# Side-chain replacements in a nanobody against YaaA

The target is the S4 domain protein YaaA from Bacilli.

Target sequence: MSDVDIVAIDTEYITLGQLLKALGYIQTGGQAKIYLANYPVILDGQEEQRRGKKLYPGSVVEFPHEGAIYAIRGASASDPLADHHAP

Starting nanobody, numbered sequentially rather than by an antibody scheme: QVQLVESGGGLVQPGGSLRLSCAASGFTFSYYIMNWVRQPPGKGLEWVSGISARGSRTTYADSVEGRFTIIRDNDKKMVYLQMTSLKTEDTAVYYCARYILSLEGVTPRHEGQGTQVTVSS

Predicted starting complex, target first:
Amino acid sequence: MSDVDIVAIDTEYITLGQLLKALGYIQTGGQAKIYLANYPVILDGQEEQRRGKKLYPGSVVEFPHEGAIYAIRGASASDPLADHHAP
Amino acid sequence: QVQLVESGGGLVQPGGSLRLSCAASGFTFSYYIMNWVRQPPGKGLEWVSGISARGSRTTYADSVEGRFTIIRDNDKKMVYLQMTSLKTEDTAVYYCARYILSLEGVTPRHEGQGTQVTVSS
């Protein structure tokens, strides 16, 4: 079973390549094109391979090769999920 | 509002051990990737360790790998950092933090006041 993790962002968006690098799936931004050519991701239910693809709060990104799922959410002074009690 | 309260720091000799604690409130803790970051005297923040929302994946800076262990307890909304084989270069204020990304890249951030660790003979 894949973990579902929240990645909080404090800008309007981040790119798929930035997410790959931040998660340690690649070491440099230049590696993103090669990674995505071999291991397409699933963005909101659709295959995505573009490293420049913008990811906004509300996006869900699956990495089938890594066995992981990330939900992108905005960071704020108060957490909009504070009254959510799901595991 | 988000609150993270760090504790467990202190003065310890080189080679010693400490366990830091972080109590979280004001957000759905079990959904967030959590980190420890630290600020050595006179230096900027540096990332130390991270742990996935369910605790199934952990990551460590090269300088602490093999010596530090990050642990979380989602029922208690706690993050811990078990530190062993401490070195003088581990002296810093330690903070726990939600993992936050920005368009400008990954910059370590913190939300609490931190806990001081001093490693000195």

All structures and outcomes here come from computation, and none from a laboratory measurement.

## Trial 1: Y99F and E104N

Introduced into the binder's CDR3 loop, Y99F and E104N improve the predicted affinity. Tyr99 hydrogen-bonds to the backbone of Ala22 in a target helix, whereas Phe99, lacking the hydroxyl, rests against that residue. Glu104 has no steady partner, and Asn104 only grazes target Gln18.

The pose shifts, adding hydrogen bonds from binder Ser52 and Ser56 to target Asp5, and from binder Ser102 to target Asp10. Neither replacement can be credited alone, and both pass into the incumbent, the best design so far.

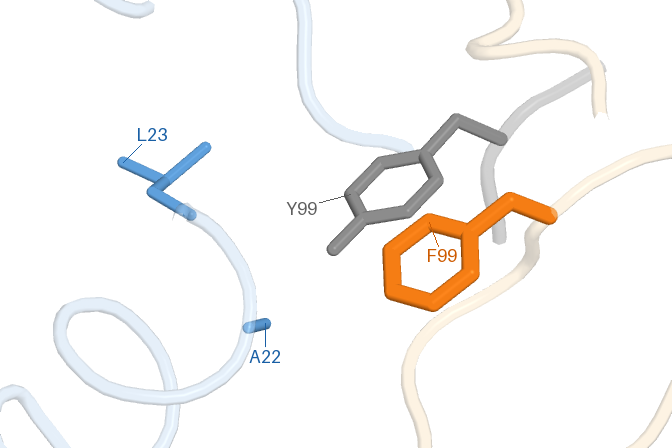
Y99F, with the old side chain in gray, the new one in orange, and target Ala22 and Leu23 in blue. Dashes in these pictures mark polar contacts in a single prediction; the description keeps to bonds found in a majority of the models.

## Trial 2: Y31D and S52T

The Y31D and S52T mutant is expected to bind more avidly than the incumbent. In CDR1, Tyr31 lies against target Arg73, while the smaller Asp31 meets target Ile6. In CDR2, Thr52 preserves serine's hydroxyl and its hydrogen bond to target Asp5.

Binder Arg57 leaves target Ala68 to bond with the Leu23 backbone and lean on Tyr25, which may contribute to the gain. Both replacements carry forward.

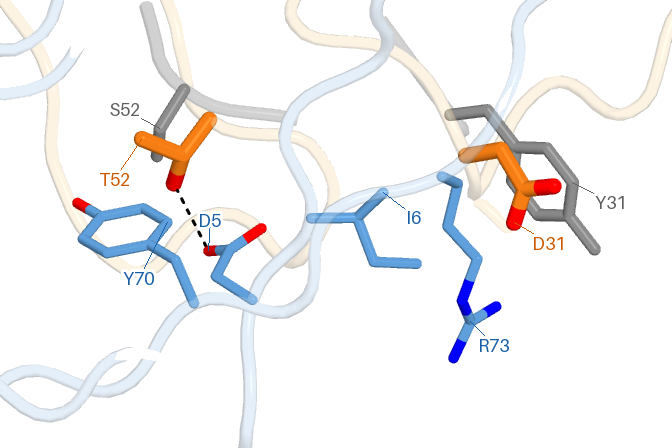
Y31D and S52T beside target Asp5, Ile6, Tyr70 and Arg73.

## Trial 3: T52K and I100K

What is modeled here is T52K with I100K, and the pair appears to impair binding severely. Binder Thr52 hydrogen-bonds to target Asp5, and binder Ile100 nestles against target Ile9, Asp10 and Ala75. The variant has no reliable pose. Although both sites offer an acidic neighbor, one or both may be unable to house a long, charged lysine.

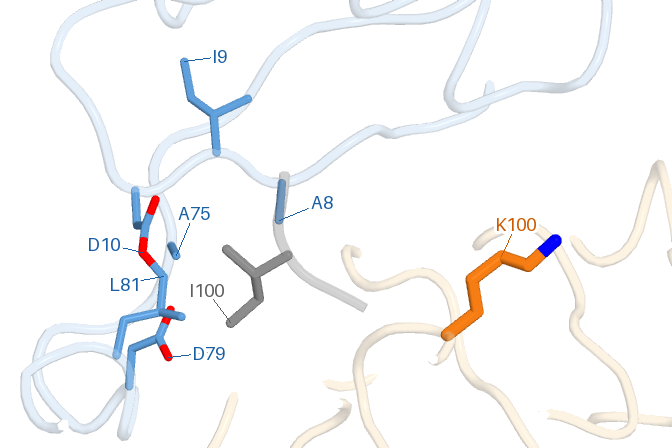
I100K laid onto the incumbent's pose, near target Ile9, Asp10 and Ala75.

## Trial 4: L101F

If L101F is tested, it is predicted to come out far behind the incumbent. Binder Leu101 fills a hydrophobic site formed by target Val7, Ile14, Leu19 and Ala22, while its backbone pairs with those of Ala8 and Asp10.

Phe101 retains only the Ala22 contact, the pose moves, and neighboring Phe99 and Ile100 lose packing too. Binder Ile33 gains contact with target Val7 without compensating. The rigid ring probably fits this site poorly.

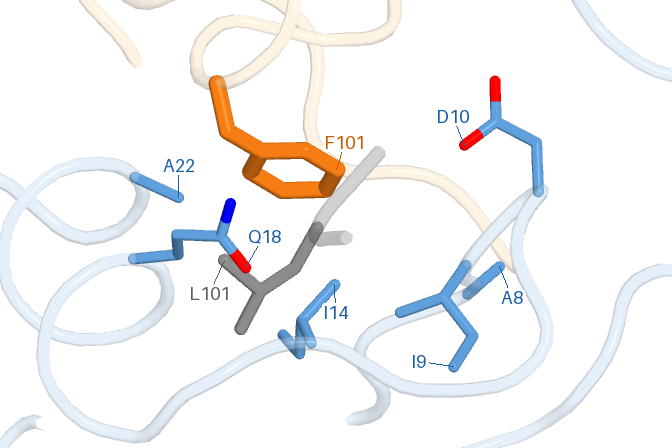
L101F with the incumbent laid onto the new pose, near target Ala8, Asp10, Ile14 and Ala22.

## Trial 5: L103P

With L103P applied, predicted binding is greatly reduced. Binder Leu103 covers Thr11 and Tyr13 in a target loop, and its backbone hydrogen-bonds to target Thr11 and Gln18. The mutant cannot be placed with confidence. Proline has less reach, lacks an amide hydrogen and constrains the backbone, so it could disturb both roles.

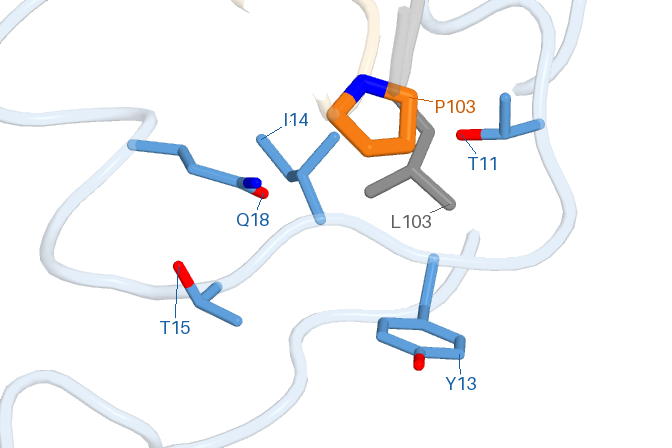
L103P beside target Thr11, Tyr13 and Gln18.

## Trial 6: L101W and S102I

Introduced together, L101W and S102I give a badly compromised computed affinity. In the incumbent, Leu101 occupies the hydrophobic site and Ser102 hydrogen-bonds to target Asp10, but no convincing complex emerges for the variant. Tryptophan is probably too bulky, and isoleucine has no hydroxyl to offer the aspartate. Either could be responsible.

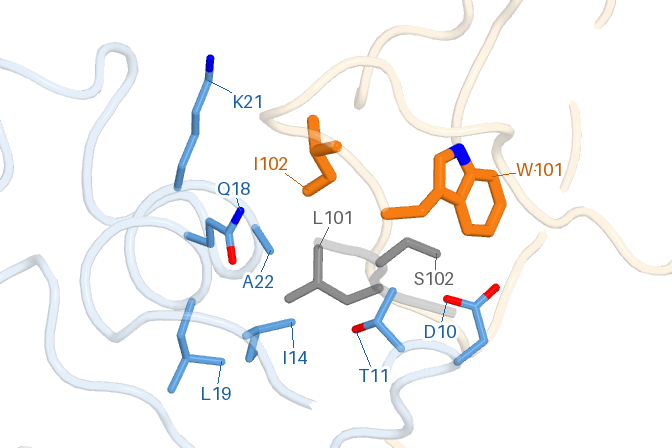
L101W and S102I among target Asp10, Ile14, Leu19 and Ala22.

## Trial 7: Y32F and I100P

The Y32F and I100P mutant is expected to bind far less avidly than the incumbent. Binder Tyr32 touches target Ala8 and Ala75 and hydrogen-bonds to the Ser76 backbone, and binder Ile100 shares the Ala75 contact. The variant's position is unresolved. Phenylalanine removes the hydroxyl, while proline may both sacrifice packing and distort the backbone leading into binder Leu101.

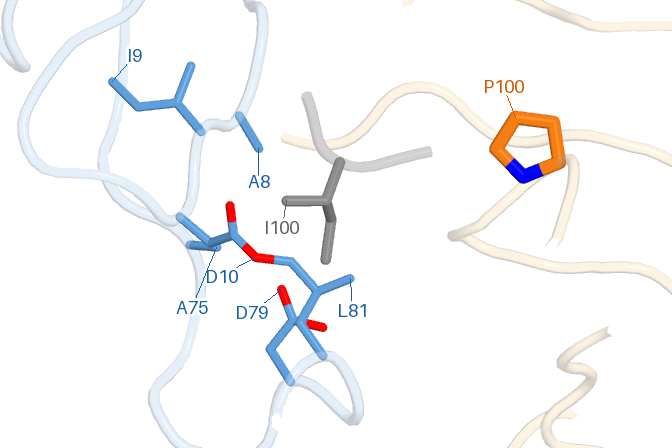
I100P laid onto the incumbent's pose, near target Ala8, Ile9, Asp10 and Ala75.

## Trial 8: A53I

The replacement modeled here is A53I, and it appears to weaken binding sharply. Binder Ala53 hydrogen-bonds through its backbone to Asp5 on a target strand, whereas Ile53 yields no dependable pose. A backbone this close to the target plausibly leaves too little room for a branched side chain.

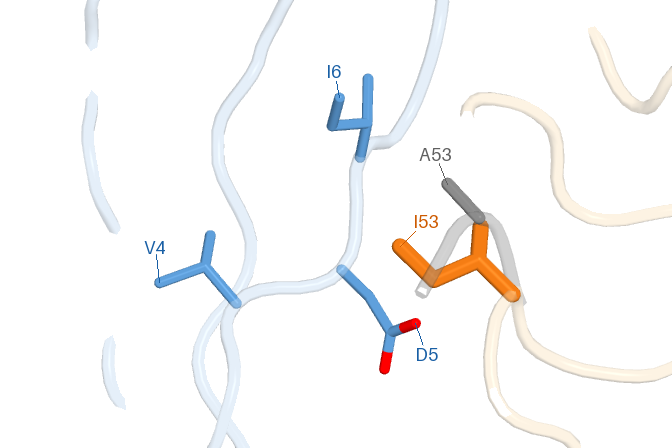
A53I beside target Val4, Asp5 and Ile6.

## Trial 9: I33S and T52S

If I33S and T52S are tested together, they are predicted to trail the incumbent by a wide margin. Binder Ile33 only brushes target Ile6 and Val7, and binder Thr52 bonds to target Asp5, yet the variant finds no credible placement.

Serine at 52 makes that same bond in an earlier incumbent, so suspicion leans toward I33S. The light contacts of Ile33 do not explain so large a loss.

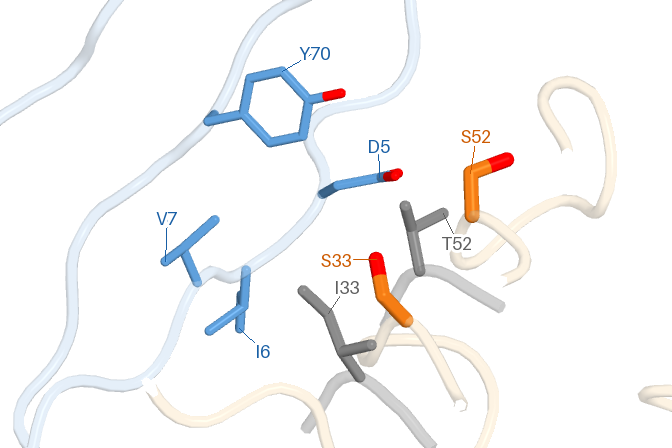
I33S and T52S near target Asp5, Ile6, Val7 and Tyr70.

## Trial 10: S56Y and S102E

With S56Y and S102E applied, modeled binding drops steeply. Binder Ser56 and Ser102 hydrogen-bond to target Asp5 and Asp10, respectively, and with both replaced the pose is uncertain. Tyrosine may be too long to put its hydroxyl where serine does, and glutamate would likely repel Asp10.

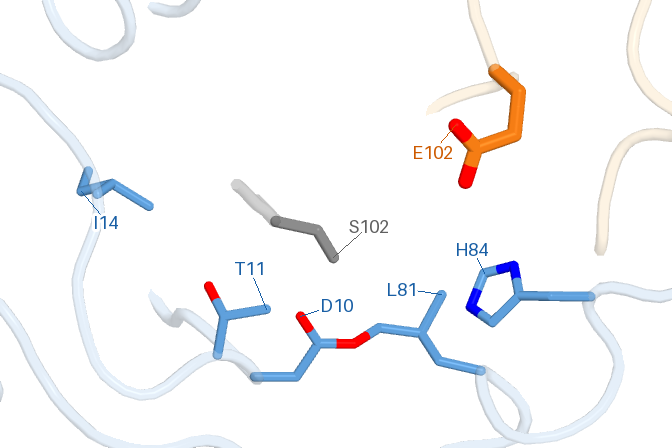
S102E laid onto the incumbent's pose, near target Asp10, Thr11 and Ile14.

## Trial 11: L101K

Introduced into the binder, L101K gives a much lower predicted affinity. Leu101 sits among nonpolar side chains between a target strand and helix, while Lys101 produces no trustworthy arrangement. Lysine is flexible, but burying its charge there would probably be costly.

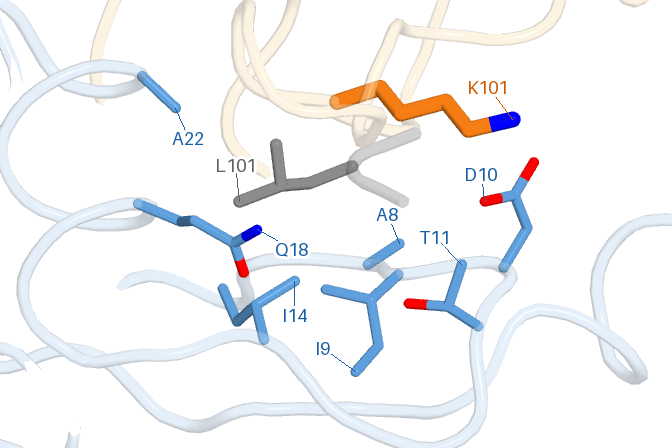
L101K among target Ala8, Asp10, Ile14 and Ala22.

## Trial 12: Y32M and R54N

The Y32M and R54N mutant is expected to bind much less avidly than the incumbent. Met32 still touches target Ala8 but gives up tyrosine's contact with Ala75 and its bond to Ser76. Asn54 keeps arginine's backbone bond and packing with target Asp5.

The pose shifts, and binder Arg57 loses target Leu23 and Tyr25. The local losses point toward position 32, though this pair cannot establish that.

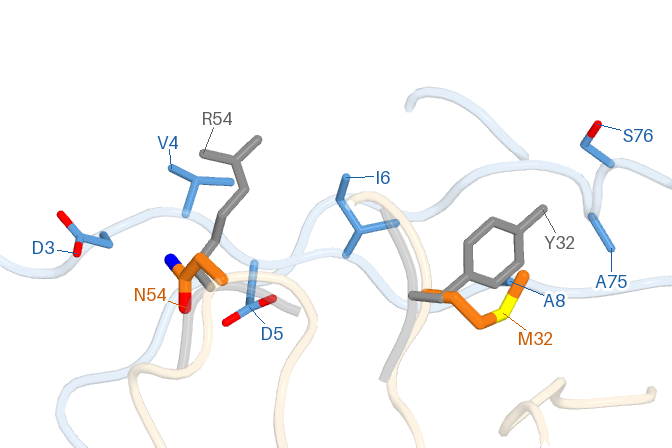
R54N and Y32M with target Asp5, Ala8, Ala75 and Ser76.

## Trial 13: S56D

What is modeled in this case is S56D, and it appears to impair binding. Binder Ser56 hydrogen-bonds to target Asp5, whereas Asp56 sets a second negative charge beside it. Repulsion is the likely cause, and neighboring binder Arg57 also loses its hold on target Leu23 and Tyr25. The design from trial 2 remains the incumbent.

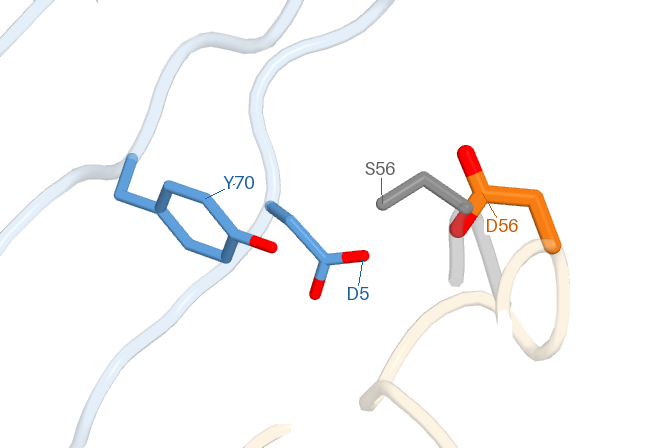
S56D beside target Asp5 and Tyr70.

## Trial 14: F99Y

If F99Y is tested, it is predicted to come out ahead of the incumbent. Both rings rest on target Ala22, and the starting design's hydrogen bond there does not return, so the local contact does not explain the gain.

Elsewhere, binder Arg54, Ser56 and Arg57 gain packing against target Ile6, Asp5 and Leu23, respectively, while binder Asp31 leaves Ile6. Tyr99 carries forward. This suggests that E104N drives the gain in trial 1, although the backgrounds differ.

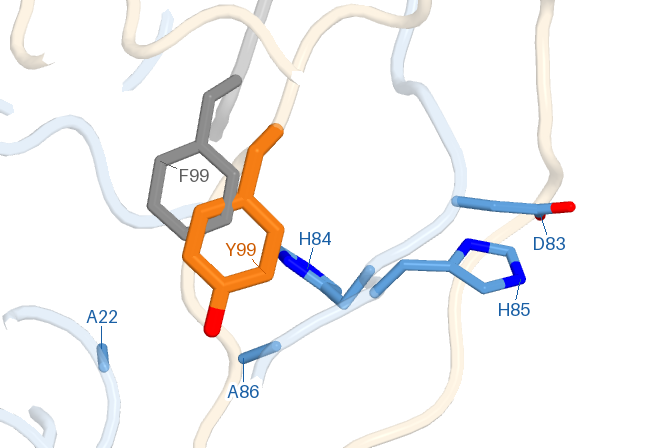
F99Y near target Ala22, Asp83, His84 and His85.

## Trial 15: I100N and S102N

With I100N and S102N applied, predicted binding is reduced. Binder Ile100 contacts target Ile9, Asp10 and Ala75, and binder Ser102 bonds to target Asp10 and Gln18, but neither asparagine finds a lasting partner.

In the altered pose, binder Asp31 gains contacts with target Ile6, Ala8 and Arg73, while binder Ala53, Arg57 and Leu101 lose theirs with target Asp5, Leu23 and Val7. An amide seems a poor substitute at one or both positions.

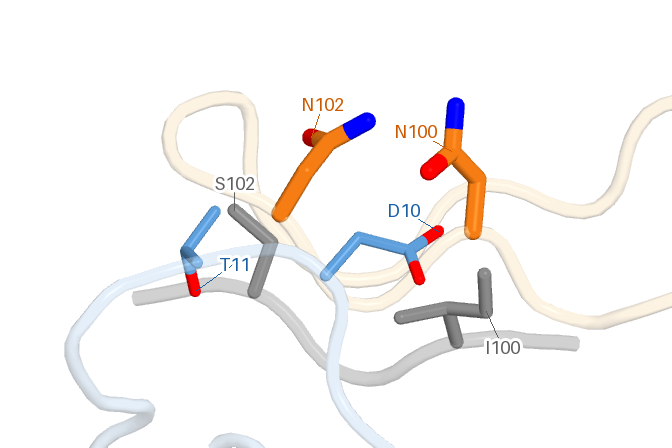
I100N and S102N with the incumbent laid onto the new pose, near target Asp10 and Thr11.

## Trial 16: L101N

Introduced into the binder, L101N severely compromises the computed affinity. Leu101 supplies both hydrophobic packing and backbone pairing, while Asn101 leaves the complex without a well-defined pose. Asparagine branches much as leucine does, so the site apparently needs nonpolar character as well as shape.

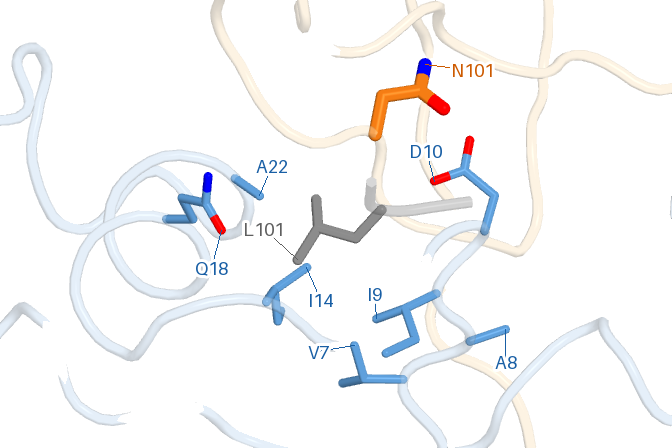
L101N among target Val7, Ala8, Asp10, Ile14 and Ala22.

## Trial 17: I100Q

The I100Q mutant is expected to bind far less avidly than the incumbent. Where isoleucine lies against target Ile9, Asp10 and Ala75, glutamine merely skims Asp10. The binder moves, its Leu101 losing target Val7 and the backbone bond to Ala8, and its Arg57 losing packing with target Leu23.

New contacts from binder Asp31, Ile33 and Thr59 do not make up the difference. Nonpolar packing at position 100 probably helps seat Leu101.

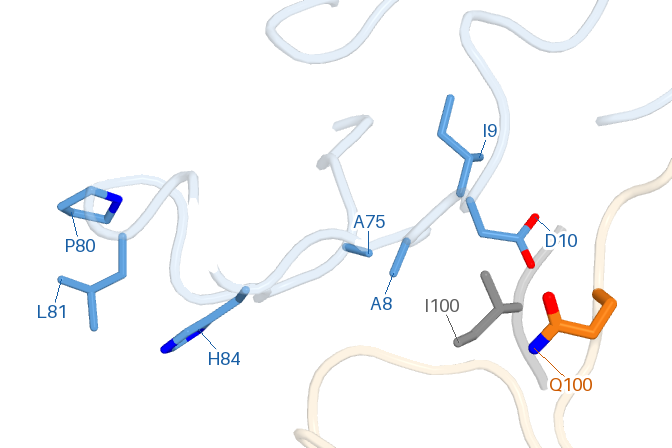
I100Q beside target Ala8, Ile9, Asp10 and Ala75.

## The design with Y31D, S52T and E104N

The best design overall is the incumbent from trial 14, whose predicted binding is far better than that of the start. It carries Y31D, S52T and E104N, and its interface is modeled with moderate confidence.

Final sequence: QVQLVESGGGLVQPGGSLRLSCAASGFTFSDYIMNWVRQPPGKGLEWVSGITARGSRTTYADSVEGRFTIIRDNDKKMVYLQMTSLKTEDTAVYYCARYILSLNGVTPRHEGQGTQVTVSS

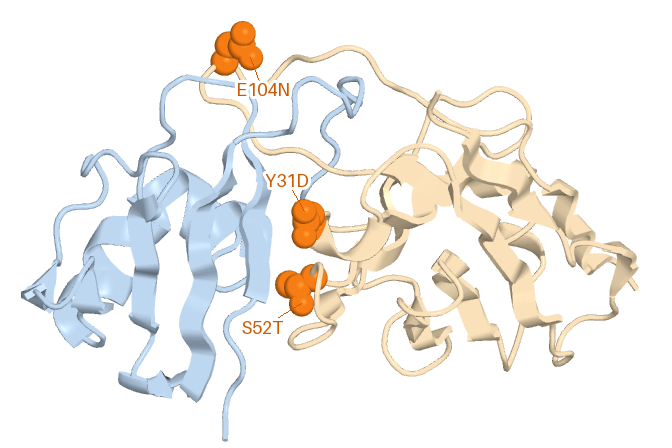
The final complex, with the target in pale blue, the binder in pale orange, and side chains that differ from the start as orange spheres.

## What YaaA wants from a binder

The predictions favor a CDR3 that pairs its backbone with target Ala8 and Asp10 and presents aliphatic side chains. Binder Leu101 is the clearest preference, since aromatic, charged and polar replacements all fare much worse. Beside it, Ile100 covers target Ile9 and Ala75, Leu103 covers target Thr11 and Tyr13, and tyrosine is preferred to phenylalanine at 99.

Opposite the target's aspartates, the favored design has small hydroxyl side chains: Thr52 and Ser56 for Asp5, and Ser102 for Asp10. Around these, binder Tyr32 bonds to the target's Ser76 backbone, binder Arg57 engages target Leu23 through Tyr25, and binder Asp31 forms a salt bridge with target Arg73. The evidence at binder positions 31, 32, 33, 52, 54, 102 and 104 is less certain because it comes only from paired replacements, and Arg57 is never varied.

The predictions argue against bulk at binder position 53, negative charge facing target Asp5, proline at 103, polar side chains at 100 or 101, and an aromatic ring in place of Leu101.